# Antibody Fv mutations against a YlxR domain-containing protein

The target is a YlxR domain-containing protein from Actinomycetes.

Target sequence: MRTCVGCRQCRPAAELVRLVADTGVNPPVVVIDHRKTMSGRGAWLHPDPECLGLAVQRKAFVRAFRIGGLTVDSDLLMREIESVATQRGRHKPATEEQVAEDMSTP

Starting Fv: VH: EVQLVQSGAEVKKPGSSVKVSCKASGGSFSSGKFSWVRQAPGQGLEWMGGIFPRPNFANYAQKFQGRVTITADESTSTAYMELSSLRSEDTAVYYCARKTWTETYGTYTRHSWGQGTLVTVSS VL: NFMLTQPHSVSESPGKTVTISCTRSSGSSKLGFRYWYQQRPGSAPTTVIYRNGKKASGVPDRFSGSIDSSSNSASLTISGLKTEDEADYYCQSYDIDLNHQVFGGGTKLTVL

In silico complex, binder last:
Amino acid sequence: MRTCVGCRQCRPAAELVRLVADTGVNPPVVVIDHRKTMSGRGAWLHPDPECLGLAVQRKAFVRAFRIGGLTVDSDLLMREIESVATQRGRHKPATEEQVAEDMSTP
Amino acid sequence: EVQLVQSGAEVKKPGSSVKVSCKASGGSFSSGKFSWVRQAPGQGLEWMGGIFPRPNFANYAQKFQGRVTITADESTSTAYMELSSLRSEDTAVYYCARKTWTETYGTYTRHSWGQGTLVTVSS
Amino acid sequence: NFMLTQPHSVSESPGKTVTISCTRSSGSSKLGFRYWYQQRPGSAPTTVIYRNGKKASGVPDRFSGSIDSSSNSASLTISGLKTEDEADYYCQSYDIDLNHQVFGGGTKLTVL
């Protein structure tokens, strides 16, 4: 169970995406941690435009990561979130290849 | 399956207030969002605002900010929309709609609509 | 601030295909999901398409939705038109800057 930083509802982590601050660039930027392997504090968000918009409006990423100068590229994140949502929304009984990939994620 | 049942039609005078209810059955009340959408006679759909019941977080369209209050009561599974300082142009059918998260992958949302509540504002 | 523009009306014969467009008025950088709602006369809206083309439960396969990010638009396509498809159709998206849900003006579909 994780809390979405946008709508603030506590939901199974499988419903959400993990976001982290990439401090390897200057200024630091919020990125999606697709494989859930990146180090540092994570924030969790529904892959839904409304949740992203609420998180940006409320400065939820700045509060979650506590990093000065943190940049949020809401247009890029919106496109990435729509891509995640579209892929998940099209999920049918997985092909053998897709099931193996999902099952192999550490 | 989520069903939304709204309160009955109302006739109001200008300057008064109206409070429309939207009772949900089926699904978790606190999961997802309720929205209020109105439709004036012969016109299109207009979003007024919405609420996430837990943690009781509401937001409003700027046009209605200051006149609309949206609330949710988890104990009765009911969302409410109250519109104050009514004018004749507030005559419309008021709909509640609900977006819920599914357990599967979190990206699937289900929209359900209430039957609508006619509010007539006339002198 | 953006608007969603739909044609005011479209008409087509039974068995044919119709496409209803929904175009965002500003900046392709502000993309959001496109939902489609059907409203028959005297009835509440129902959801037919949510999130970039996924059909709602019970919606016939002849309904489909698509997104064209390069033109900042979405389309609802109804093939094999039936008289029961005669309704008003609304697209809806989300304005991330205002945190508003935004509806298109609606399209009246007539099946002749």

All structures here are predicted, and each mutation's effect comes from comparing computed interfaces, with nothing measured.

## CDR-H3, CDR-H2 and CDR-L3

The first mutant combines T to Y at position H:104 with D to N at position L:97 (H: and L: mark the sequentially numbered heavy and light chains; target residues have no prefix). Neither original residue has a steady target contact. The pair scores above the start and becomes the best design so far. H:Y104 rests against P93, while L:N97 stays unengaged. A larger side chain at H:104 may help, but the credit cannot be divided.

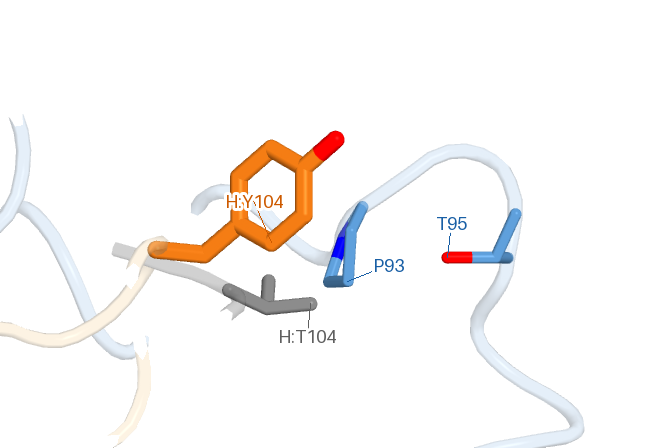
T to Y at position H:104 near P93 and T95, with the old side chain gray, the new one orange and target residues blue. Each close-up shows one of several predicted models, with close polar atoms joined by dashes; the text goes by what most predictions agree on, which may be fewer bonds.

W to F at position H:101 replaces a residue that hydrogen-bonds to Q9 and lies against R11, H46, D48 and C51. The mutant underperforms in silico and is dropped. H:F101 retains H46, D48 and C51 but loses Q9 and R11, probably because it lacks the indole's NH donor and breadth.

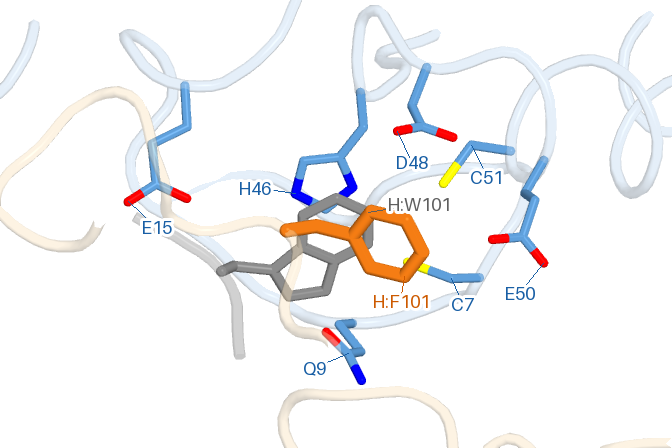
W to F at position H:101, among Q9, H46, D48 and C51.

Next comes F to L at position H:52, where the ring touches C7, Q9 and L54. It scores far below the best design so far. Leucine still meets C7 and L54, but the pose moves, and H:G32 and H:W101 lose their hydrogen bonds to Q9. The ring seems to brace neighboring loops against that glutamine.

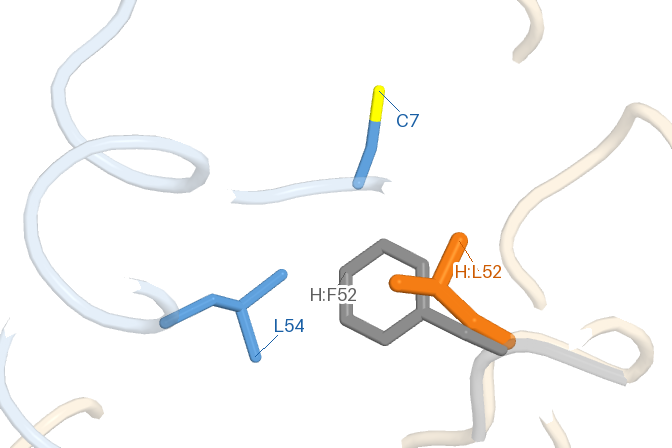
F to L at position H:52, beside C7 and L54.

Y to S at position H:104 is paired with Y to L at position L:94. The heavy-chain tyrosine contacts P93, and the light-chain one P49 and E50. This mutant comes out far behind in the prediction. H:S104 has no steady partner, L:L94 keeps P49 and E50, and the Fv changes position. Losing either ring could be responsible.

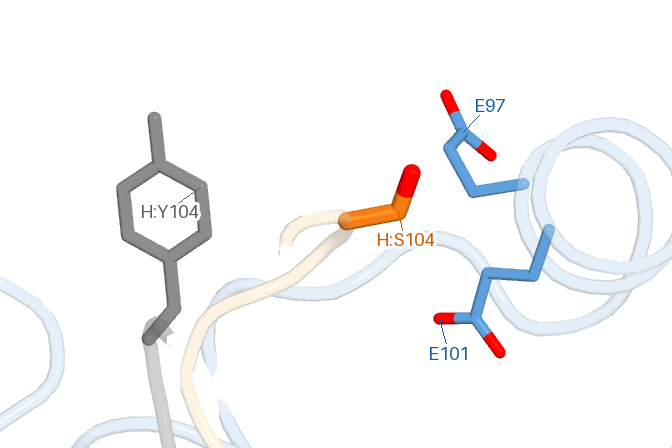
Y to S at position H:104, with E97 and E101.

P to A at position H:55, which touches R8, accompanies Y to L at position H:108, which has no stable contact. The result is about level, and neither mutation is kept. H:A55 stays against R8 and adds a backbone hydrogen bond to R58. In the altered pose, H:S30 and H:G32 lose their backbone bonds to Q9, so gains and losses may cancel.

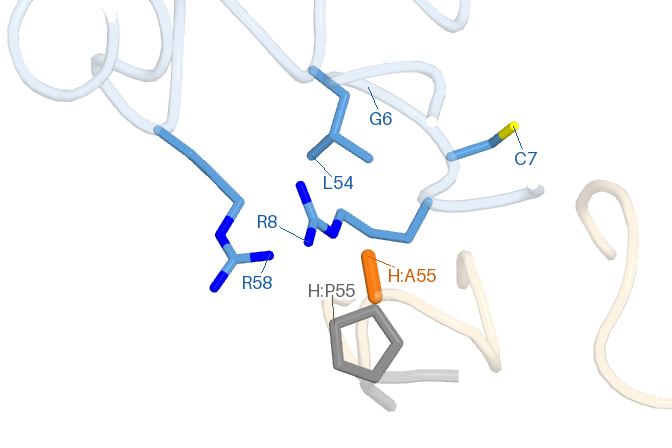
P to A at position H:55, near R8 and R58.

## Aromatic residues across both chains

G to K at position H:106 comes with F to N at position L:33. The glycine grazes E15, H46 and P47, while the phenylalanine covers D48, P49 and A85. The mutant underperforms by a wide margin. In a shifted pose, H:K106 only brushes M103, and L:N33 turns to E82, with a backbone hydrogen bond. Lost nonpolar cover or lost glycine flexibility could explain the drop.

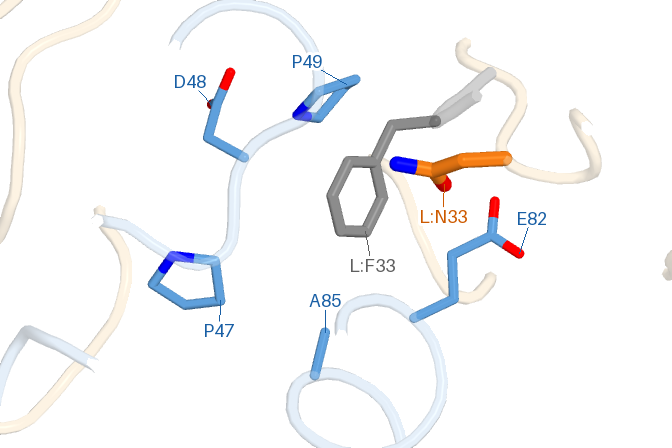
F to N at position L:33, with D48, P49, E82 and A85.

The next mutations are F to M at position H:57 and Y to F at position H:105. H:F57 spans C7, R8, L54 and R58, and H:Y105 meets R88, G89 and P93. Together they score below the best design so far. Methionine retains only C7 and phenylalanine only R88, so thinner packing at either site may be the cost.

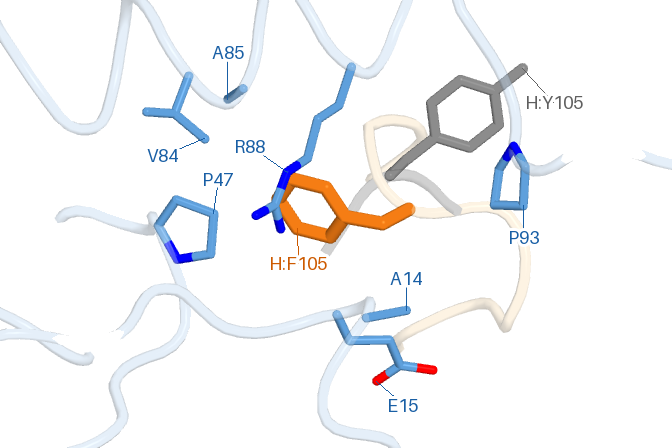
Y to F at position H:105, near A85, R88 and P93.

S to I at position L:57, marginally in touch with M103, joins Y to H at position L:94, which lies on P49 and E50. The prediction puts this pair far behind. L:I57 makes no lasting contact, and the pose moves although L:H94 keeps both partners. Histidine may be too small or polar here, though its effect is not isolated.

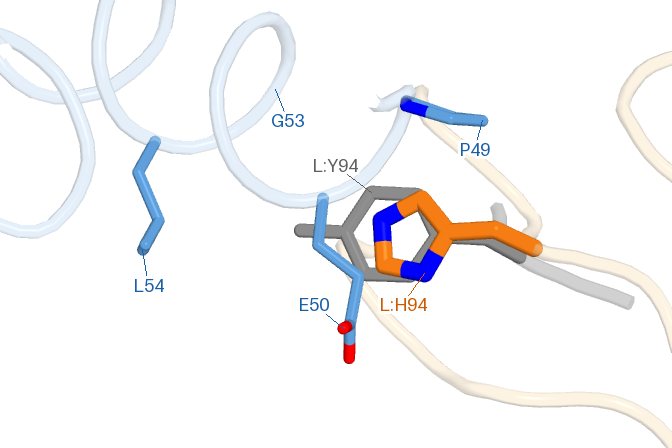
Y to H at position L:94, beside P49 and E50.

Y to L at position H:104 removes the ring that touches P93. The mutant scores about the same, and tyrosine stays. Leucine merely skims R88, which suggests that neither an aromatic ring nor a P93 contact is essential at this position.

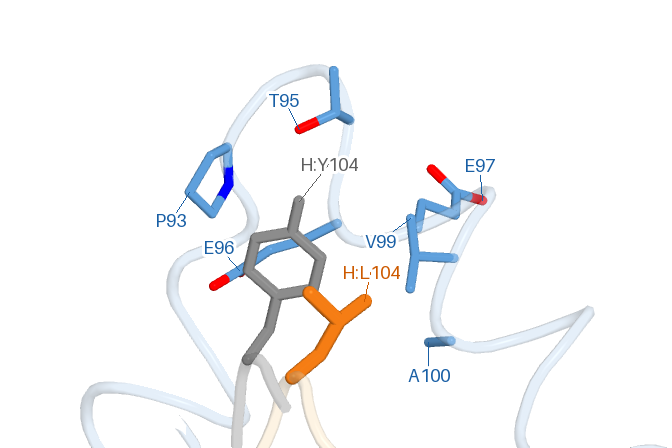
Y to L at position H:104, near P93, T95 and E96.

Y to L at position L:94, over P49 and E50, now appears alone. It scores far below the best design so far. Leucine touches the same partners, yet H:K33 loses its packing against E50, H:F52 against Q9 and H:F57 against R8. Tyrosine likely helps seat the heavy chain too, and its loss could suffice to explain the earlier pairing with H:S104.

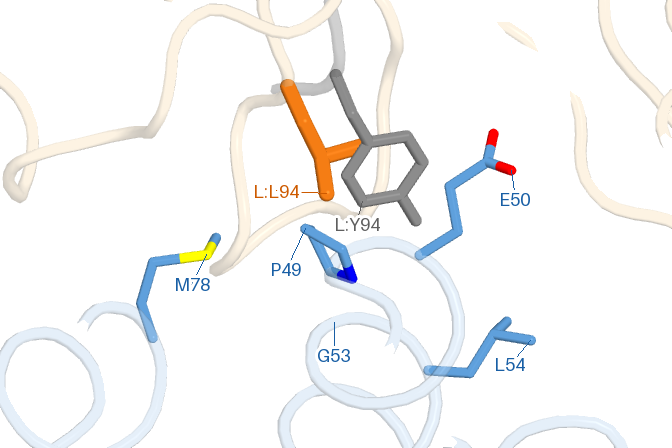
Y to L at position L:94, with P49, E50, G53 and L54.

## CDR-H1

S to D at position H:31 changes a residue in faint contact with Q9 and R11. The prediction is essentially unchanged, so serine remains. Aspartate forms a salt bridge with R11, but H:F52 slips off Q9 and H:F57 off R8. These losses, or the cost of desolvating the charges, may offset the bridge.

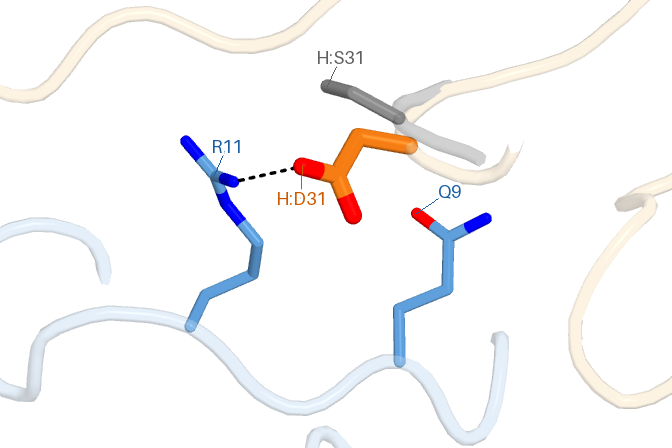
S to D at position H:31, beside Q9 and R11.

S to E at position H:30 alters a residue whose backbone hydrogen-bonds to Q9. This mutant roughly ties with the best design so far and is not adopted. Glutamate preserves the bond, presumably because a main-chain contact asks little of the side chain.

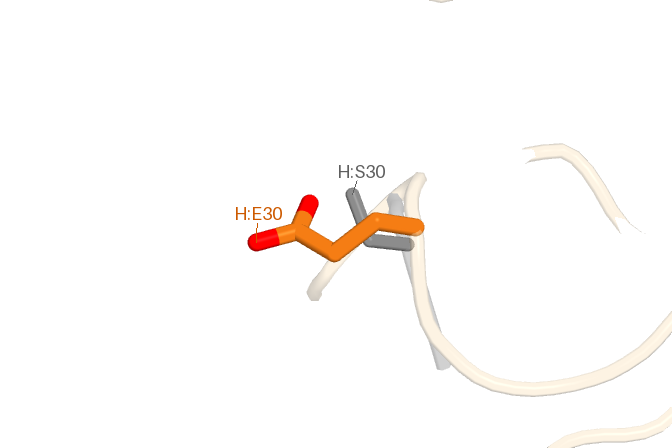
S to E at position H:30, with no target residue close enough to draw.

## The loops around C7, Q9 and H46 to R58

F to Y at position H:52 is combined with I to V at position L:96. The phenylalanine touches C7, Q9 and L54, and the isoleucine L52, G53 and M78. The mutant comes out behind. H:Y52 gains a hydrogen bond to E50 but leaves Q9, and L:V96 reaches only M78. The new bond apparently fails to repay the lost packing, though either mutation could dominate.

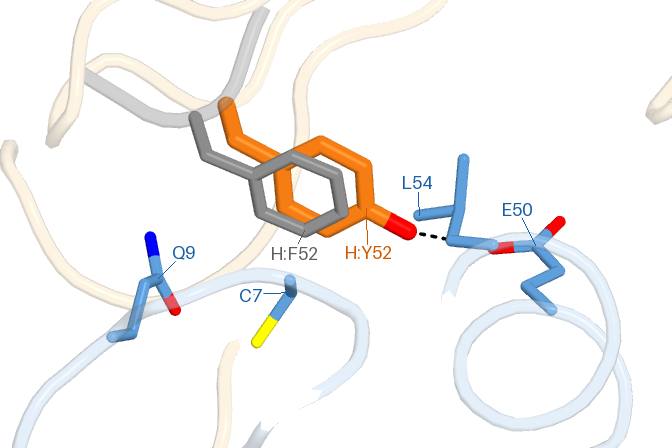
F to Y at position H:52, among C7, Q9, E50 and L54.

W to L at position H:101 arrives with S to T at position L:57. The tryptophan engages Q9, R11, H46, D48 and C51, whereas the serine just reaches M103. In silico, the pair underperforms badly. The pose changes, H:L101 holds only H46, and L:T57 has no steady contact. Loss of the indole is the likelier cause, given the result for phenylalanine alone.

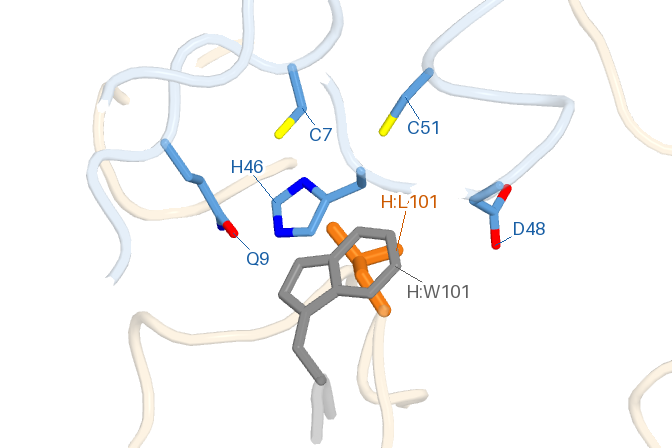
W to L at position H:101, with Q9, H46, D48 and C51.

F to R at position H:57 and F to R at position L:33 put charges in place of rings. The first ring contacts C7, R8, L54 and R58, and the second D48, P49 and A85. This mutant scores far below the best design so far. L:R33 forms salt bridges with D48 and E82 and a hydrogen bond to the P47 backbone, but H:R57 loses its packing and sits near the positive R58. That loss and repulsion plausibly outweigh the new bonds, although the mutations are not separated.

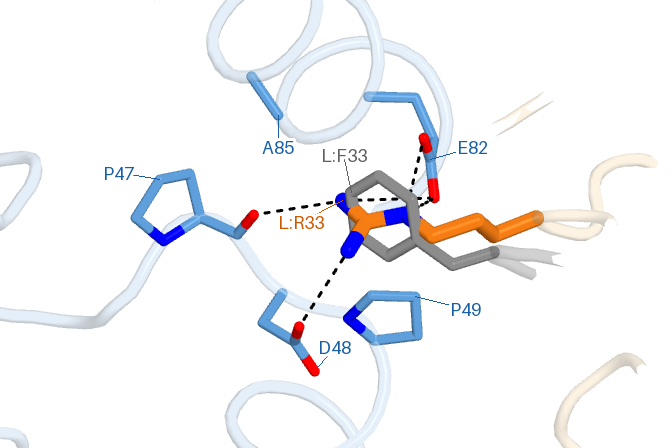
F to R at position L:33, near P47, D48, P49 and E82.

## CDR-L2 and CDR-H3

G to D at position L:53 adds a side chain where glycine has no steady target contact. The mutant outperforms the best design so far and replaces it. L:D53 also has no stable partner. Elsewhere, H:P53 gains a backbone hydrogen bond to Q9 and L:K30 meets M78, while H:E103 leaves P12 and L:I96 leaves target L52. Direct contacts do not explain the gain, which may reflect a change in loop shape.

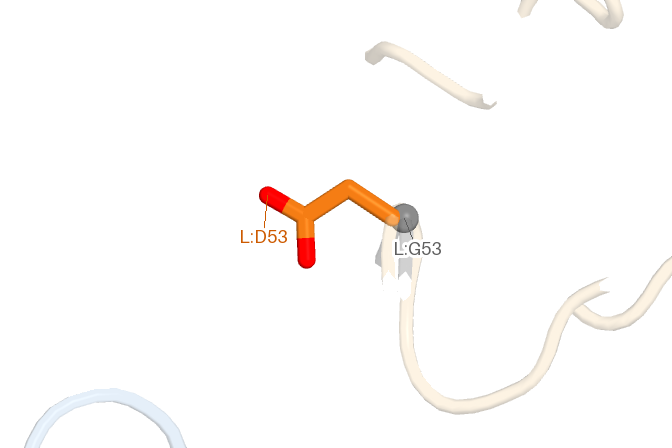
G to D at position L:53, with no target residue near enough to show.

On that background, W to F at position H:101 is paired with E to Y at position H:103. The tryptophan contacts Q9, R11, H46, D48 and C51, and the glutamate grazes E15. The pair falls behind in the prediction and is discarded. H:F101 keeps only H46 and C51, while H:Y103 still just brushes E15. As with the single mutation, the missing indole probably matters most.

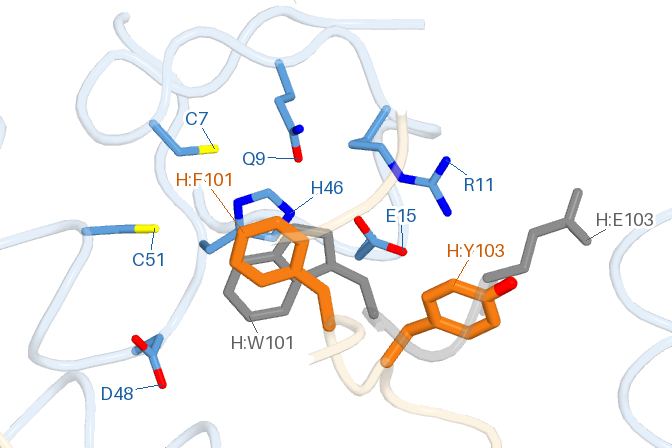
W to F at position H:101 and E to Y at position H:103, with Q9, E15, H46 and C51.

## The whole interface

The overall best design carries T to Y at position H:104, D to N at position L:97 and G to D at position L:53. It scores far above the start, with a confidently predicted interface.

Final Fv: VH: EVQLVQSGAEVKKPGSSVKVSCKASGGSFSSGKFSWVRQAPGQGLEWMGGIFPRPNFANYAQKFQGRVTITADESTSTAYMELSSLRSEDTAVYYCARKTWTEYYGTYTRHSWGQGTLVTVSS VL: NFMLTQPHSVSESPGKTVTISCTRSSGSSKLGFRYWYQQRPGSAPTTVIYRNDKKASGVPDRFSGSIDSSSNSASLTISGLKTEDEADYYCQSYDINLNHQVFGGGTKLTVL

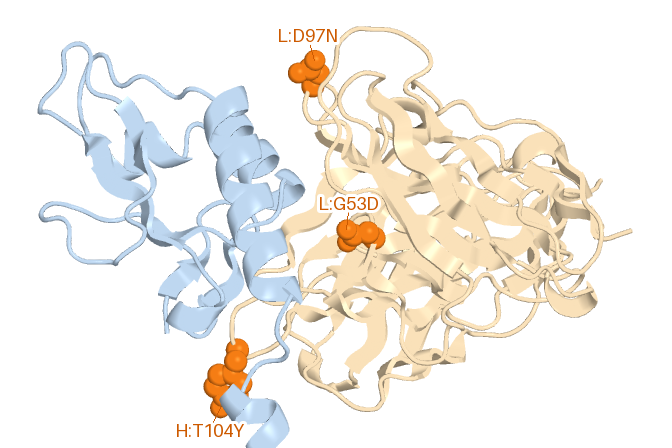
The final complex, with the target pale blue, the binder pale orange and side chains that differ from the start as orange spheres.

The predictions favor an aromatic core: tryptophan at H:101 to bond with Q9 and cover R11, H46, D48 and C51, phenylalanine at H:52 against C7, Q9 and L54, and tyrosine at L:94 over P49 and E50. Paired mutations also suggest keeping phenylalanine at H:57 and L:33. Around this core, the model retains backbone hydrogen bonds to Q9 and salt bridges from H:K33 and H:K99 to E50.

The periphery looks more forgiving. H:30 and H:31 tolerate acidic residues, H:104 accepts leucine, and the gains come from positions that initially lack steady contacts. The predictions argue against shrinking the core rings, placing a positive charge beside R58, or giving up packing for an extra hydrogen bond or salt bridge.